A nanobody against a DUF1540 domain

The starting design is a nanobody that sits against the loops and a short helical stretch of a DUF1540 domain-containing protein from Eubacteriales. All structures and effects on binding described here are model predictions, and experiments might show something different.

Target sequence: MPKLNCGVENCAYNAERCCCLGNINVDGSNNTEHTEGTCCNSFTEDSGAHNCSGVPAVDSEVDCQATNCTHNDNCKCHADSIEVVGNGACRCGETECSSFCKE

Starting nanobody: QVKLQESGGGLVQPGESLTLSCAVSVRVSSFKSVGWYRQAPGKQREMVASISFRGVLRYLDSVKGRFTVSRDNTKNTVKLQMNSLKPEDTAIYYCNALDFRDGRFEDYWGQGTQVTVSS

Numbering is sequential along each chain, not an antibody scheme. The binder's K32, in CDR1, hydrogen bonds to the target backbone at E36, T38, G93 and T95. In CDR2, S52 rests against target E36 and F53 against E94, while R54 forms a salt bridge with E96. R58 forms another with E36, hydrogen bonds to T35 and shares target H34 with framework M47. In CDR3, F100 covers target D27, C39, C92 and G93, and F105 lies across D27, G28 and G37 to C39.

Trial 1 combines S30W and F100M, and it underperforms the start in silico. Binder S30 had no steady contact, whereas F100 lay against target C39, C92 and G93. The variant cannot be placed reliably, so its new contacts are unknown. Losing the flat ring could be the cost, as could adding a bulky tryptophan.

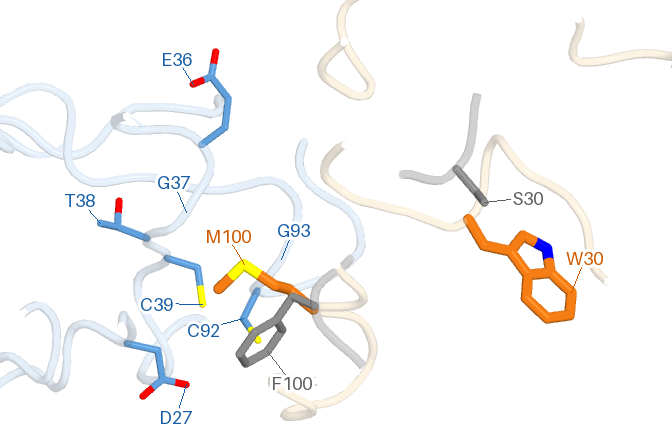
F100M and S30W near target D27, C39, C92 and G93, with old side chains in gray, new ones in orange and target residues in blue. Each close-up shows one of several predicted models, with close polar atoms joined by dashes; a bond that most other predictions lack is treated as absent in the text.

Trial 2, G103H with F105R, also underperforms in silico. Binder G103 only grazed target D27, while F105 covered the patch from there to C39. No dependable pose emerges, but a long, charged arginine may be a poor substitute on a surface rich in glycine and cysteine, and histidine may restrict the loop.

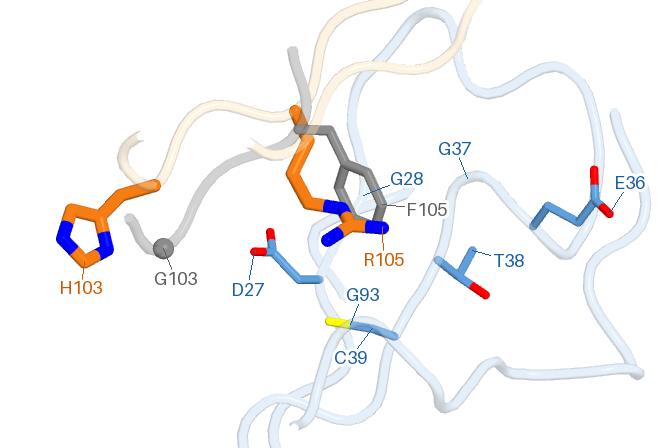
F105R and G103H with target D27, G28, T38 and C39.

In trial 3, K32P and F53L give a design that underperforms the start in silico. Its placement is uncertain. Proline has no amine to supply the lysine's hydrogen bonds to the target backbone, a plausible cause, although the ring against target E94 disappears too.

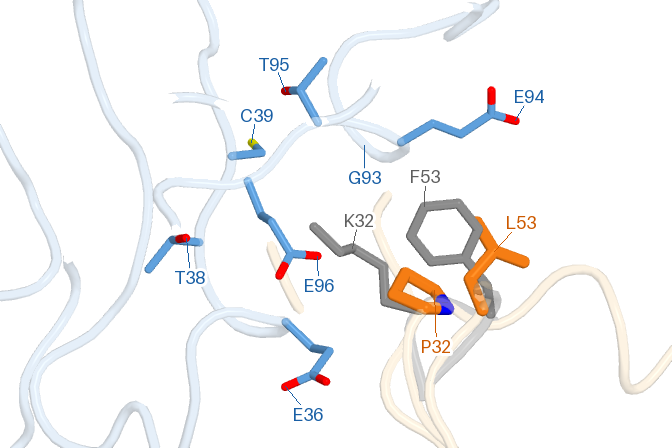
K32P and F53L, laid onto the earlier design's pose, with target E36, T38, G93, E94 and T95.

Trial 4 pairs F53H with R54Y and underperforms in silico, again without a trustworthy pose. The mutations put a smaller, polar ring where F53 met target E94 and remove the charge that paired with E96. Their effects cannot be separated.

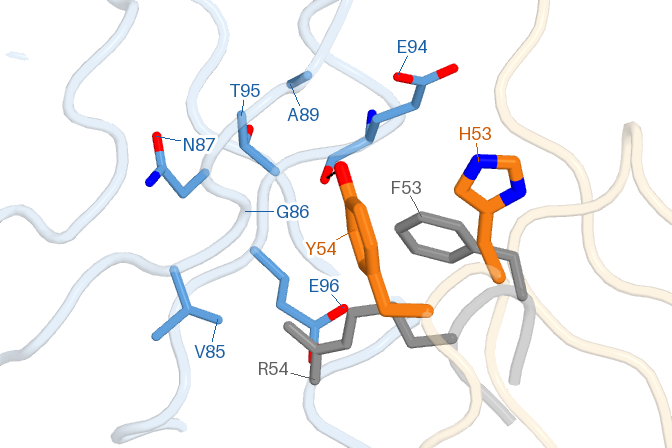
R54Y and F53H beside target E94, T95 and E96.

With R58H and F105I, trial 5 outperforms the start in silico by a wide margin. Binder H58 stays against target H34 and hydrogen bonds to E36, giving up the arginine's salt bridge and its bond to T35. I105 leaves G28 and G37 but keeps D27, T38 and C39, and its backbone now hydrogen bonds to D27. Elsewhere, binder M47 reaches target E33 and D99 forms a salt bridge with R91. The smaller side chains may let the nanobody seat better, though neither can be credited alone. Both are carried forward in the best design so far.

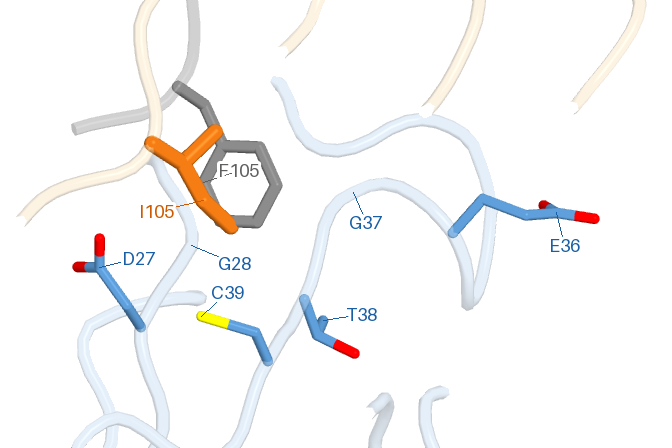
F105I with target D27, G28, T38 and C39.

Trial 6 introduces D99L and F100Y, and it underperforms the best design so far in silico. Leucine loses the salt bridge to target R91 and finds no steady partner. Y100 stays on C39, C92 and G93, but trades the phenylalanine's packing against N41 and backbone bond to R91 for a hydrogen bond to N41. The lost R91 contacts might matter, or leucine might simply suit this loop poorly.

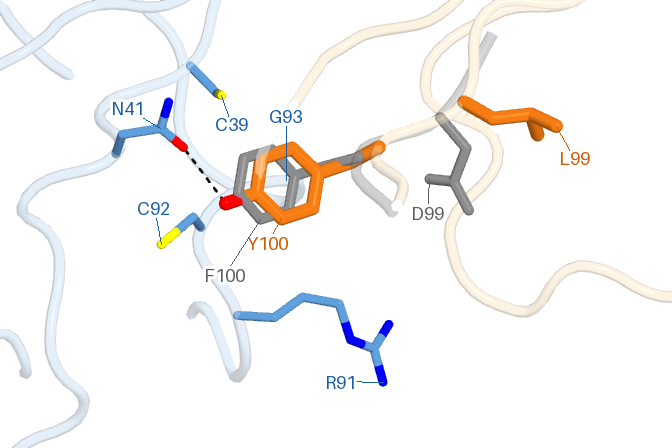
F100Y and D99L near target C39, N41 and R91.

Trial 7, R54Y with I105P, performs about level with the best design so far in silico and is not kept. Binder R54 by now hydrogen bonds to the backbone of target E94, and tyrosine does likewise. Proline, lacking a backbone NH, loses the bond to D27 and lies against G28 instead of D27, T38 and C39. Binder K32 gains contact with target E96. Both positions seem to allow some latitude, unless the changes offset each other.

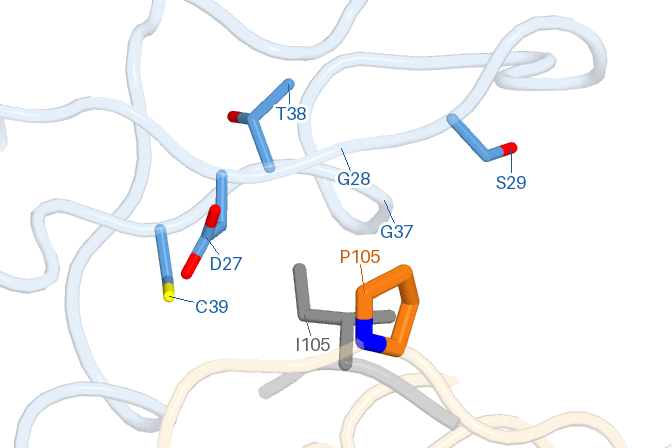
I105P with target D27, G28, T38 and C39.

In trial 8, K32E and F100I underperform the best design so far heavily in silico. There is no reliable pose to inspect. Backbone carbonyls accept hydrogen bonds, so glutamate is unlikely to replace the lysine's donor group, and it brings negative charge toward target E36. Isoleucine also removes the ring over C39 and C92.

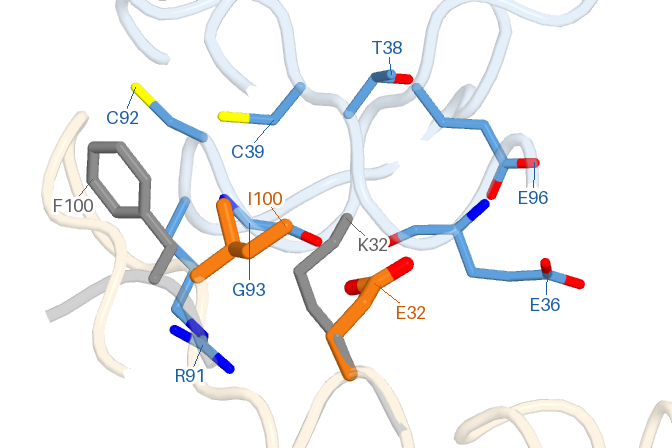
F100I and K32E, laid onto the earlier design's pose, with target E36, T38, C39, C92 and G93.

Trial 9 brings F53Y, F100Y and D107E, and it outperforms the best design so far in silico. Where F53 only leaned on target E94, Y53 also meets E36 and hydrogen bonds to E96 and the E94 backbone. Y100 keeps the packing against C39, N41, C92 and G93, exchanging the backbone bond to R91 for a hydrogen bond to N41. Position 107 has no steady contact either way. Binder Y37 gains a hydrogen bond to target E33, while D99 loses its salt bridge, so that bridge looks dispensable. Tyrosine plausibly helps by adding a hydroxyl while keeping the ring, though F100Y did not bring a gain alongside D99L. All three mutations are carried forward.

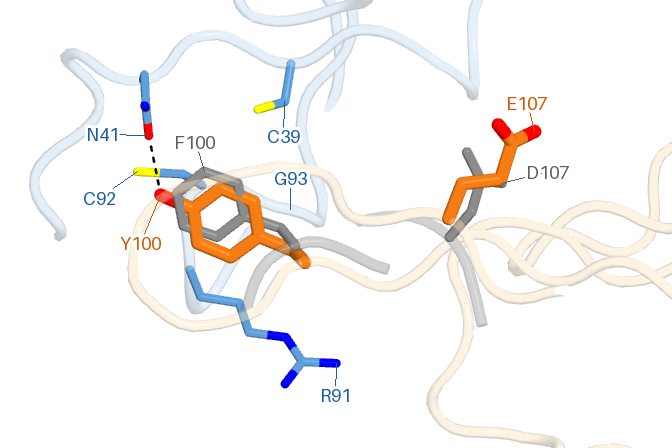
F100Y and D107E, with target C39, N41, R91, C92 and G93.

Trial 10, S33A with Y100F, underperforms the new best design so far by a large margin in silico. Alanine loses the serine's faint touch on target E36. F100 still covers C39, C92 and G93 but leaves N41, and binder Y53 slips off E36. The Y100 hydroxyl may be important here, but so may S33.

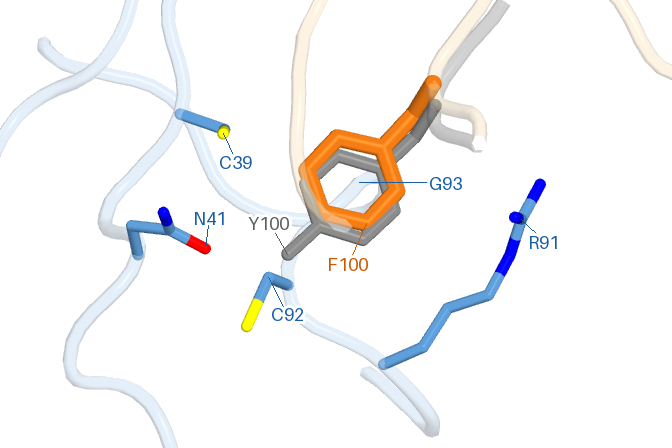
Y100F near target C39, N41, C92 and G93.

Trial 11 repeats S33A and Y100F with D102G added, and it too underperforms the best design so far markedly in silico. The same contacts with target N41 and E36 are lost. Binder position 102 has no steady partner before or after, and glycine there offers no rescue.

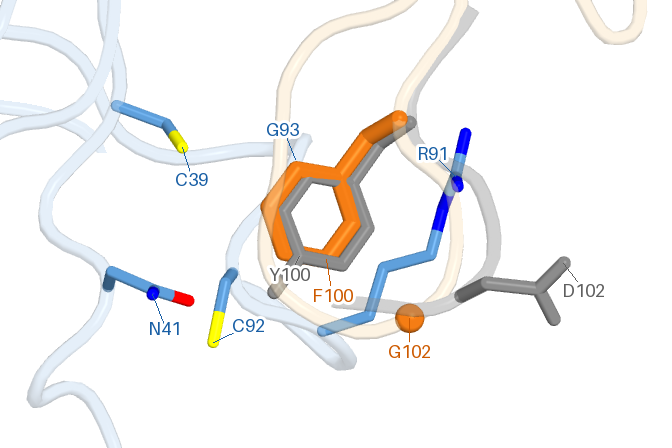
Y100F and D102G, with target C39, N41, C92 and G93.

The mutations in trial 12 are S30A, Y53N and L98I, and the result underperforms in silico. A30 loses the serine's backbone bond to target R91. N53 hydrogen bonds to E94 but gives up the tyrosine's packing and its reach to E96. I98 meets E36 and G37, where leucine only brushed G37. Binder S33 gains contact with target E36, and R45 with E33 and K102, but K32 and S52 lose interactions with E36 and Y37 its bond to E33. The new contacts apparently do not repay those lost.

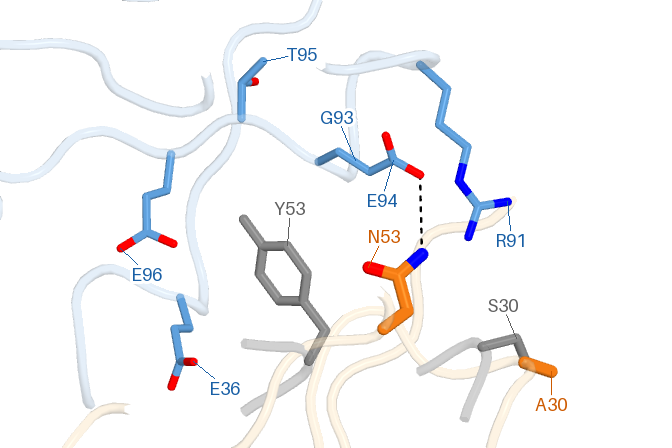
Y53N and S30A with target E36, R91, E94 and E96.

Trial 13 makes S30I and Y100P, and it underperforms the best design so far severely in silico. I30 loses the backbone bond to target R91, and P100 keeps only G93 from the tyrosine's footprint. Binder G103 also loses its backbone bond to target N41, I105 leaves T38 and Y53 leaves E36. Proline may both uncover the cysteine patch and reshape CDR3.

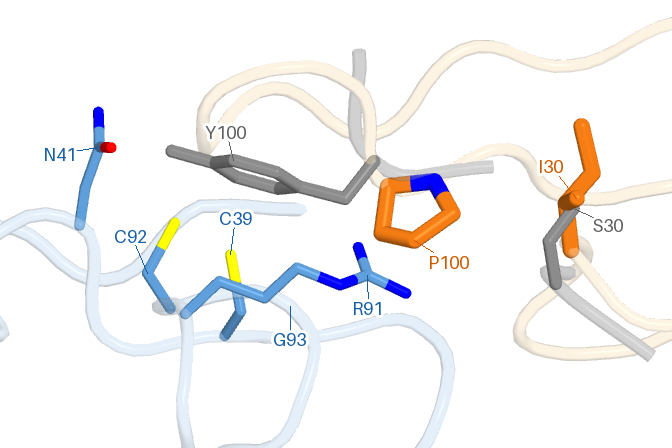
Y100P and S30I near target C39, N41, R91, C92 and G93.

With S33A, S52Y and R104S, trial 14 underperforms by a wide margin in silico. A33 loses its light contact with target E36, and Y52 lies against E36 as serine did. S104 only skims D27 and N41, where arginine formed a salt bridge with D27. Binder K32 shifts its packing from target G93 to G37 and H58 settles against E36, while Y37 loses its bond to E33 and Y100 its packing against N41. The missing salt bridge is a reasonable suspect, but S33A again clouds the reading.

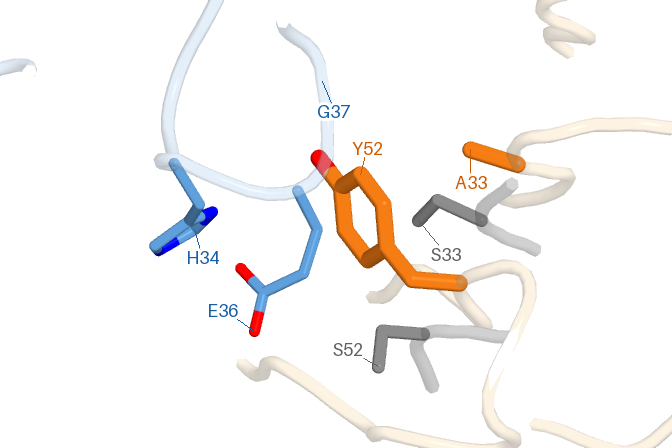
S52Y and S33A beside target H34, E36 and G37.

Trial 15 combines K32R, S52A and R104Y, and it underperforms the best design so far badly in silico. The variant has no credible placement. Arginine keeps the positive charge, but its broad tip may not fit the backbone site that holds lysine. The S52 hydroxyl beside target E36 and the charge opposite D27 are also removed.

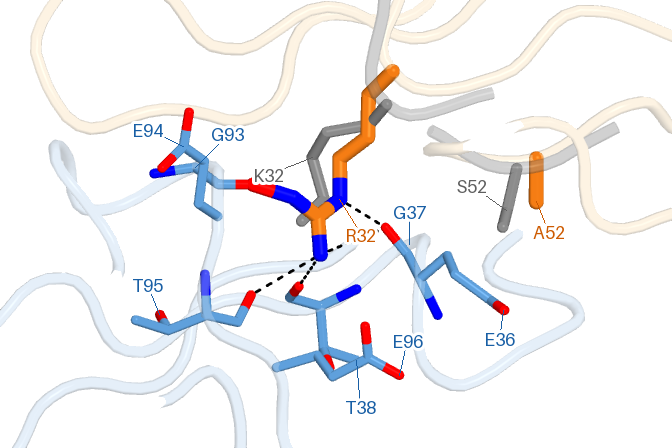
K32R and S52A with target E36, T38, G93 and T95.

In trial 16, Y53H and R54K underperform in silico. H53 has no steady contact where tyrosine engaged target E36, E94 and E96. K54 loses the bond to the E94 backbone and just grazes G86, and binder Y37 loses its bond to target E33. Reach and hydrogen-bond geometry seem to count for more here than simply having a ring and a charge.

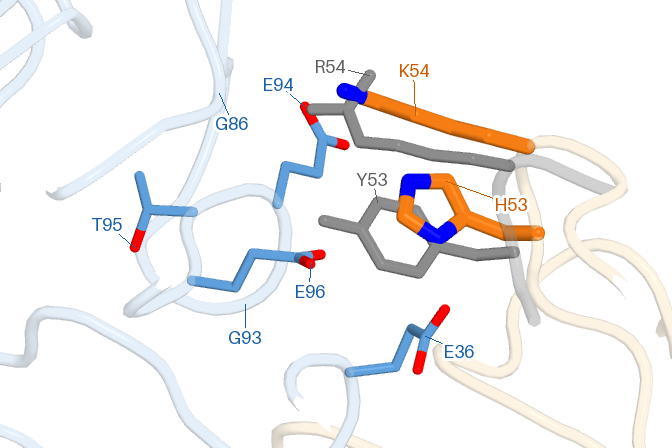
Y53H and R54K with target E36, G86, E94 and E96.

Trial 17 makes S52L, Y53F and I105R, and it greatly underperforms the best design so far in silico. Its pose is unresolved. The mutations add bulk beside target E36, remove the tyrosine hydroxyl near E94 and E96, and again put arginine at the T38 and C39 patch. Any of these could contribute.

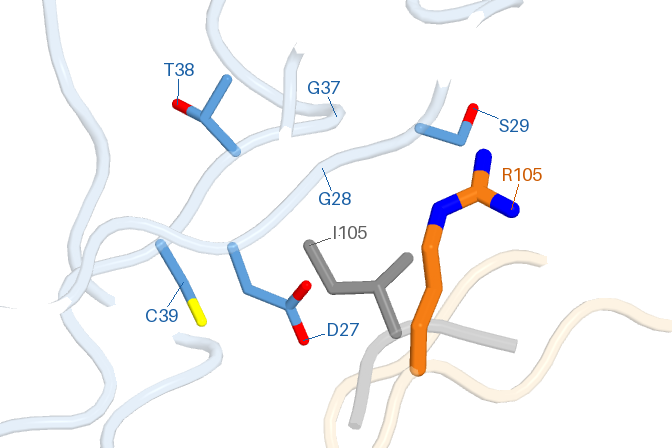
I105R near target D27, T38 and C39.

The best design overall comes from trial 9 and carries F53Y, R58H, F100Y, F105I and D107E. It far outperforms the start in silico, with moderate confidence in its predicted interface.

Final nanobody: QVKLQESGGGLVQPGESLTLSCAVSVRVSSFKSVGWYRQAPGKQREMVASISYRGVLHYLDSVKGRFTVSRDNTKNTVKLQMNSLKPEDTAIYYCNALDYRDGRIEEYWGQGTQVTVSS

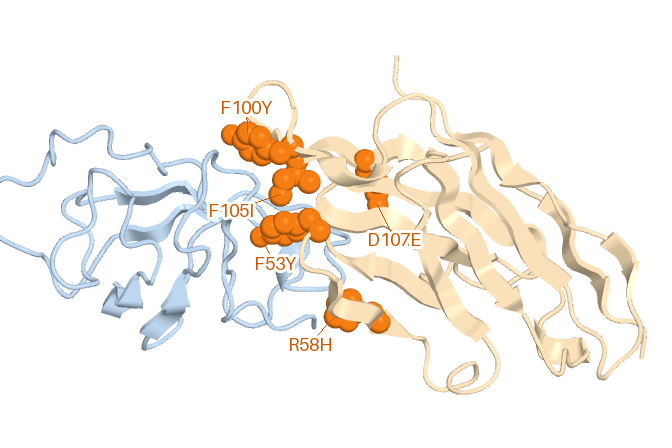
The final complex, with the target in pale blue, the binder in pale orange and side chains that differ from the start as orange spheres.

The predictions favor a binder that presents lysine at 32 to the target backbone at E36, T38, G93 and T95. They favor tyrosine at 53 against E94 and E96, and at 100 over C39, C92 and G93, within hydrogen-bonding reach of N41. Around these sit a small serine at 52 and histidine at 58 beside target E36, arginine or tyrosine at 54 bonding to the E94 backbone, arginine at 104 opposite D27, and a compact nonpolar residue such as isoleucine at 105. Framework Y37 and M47 complete the interface at target E33 and H34.

The predictions argue against replacing binder K32, S33 or S52, losing the ring at 100, shortening the side chain at 53, removing the charge at 104 or putting arginine at 105. Because every trial changes several residues, these preferences are inferred from combinations. Although the site is acidic, the modelled interface seems to reward well-placed hydrogen bonds and close fit more than added positive charge.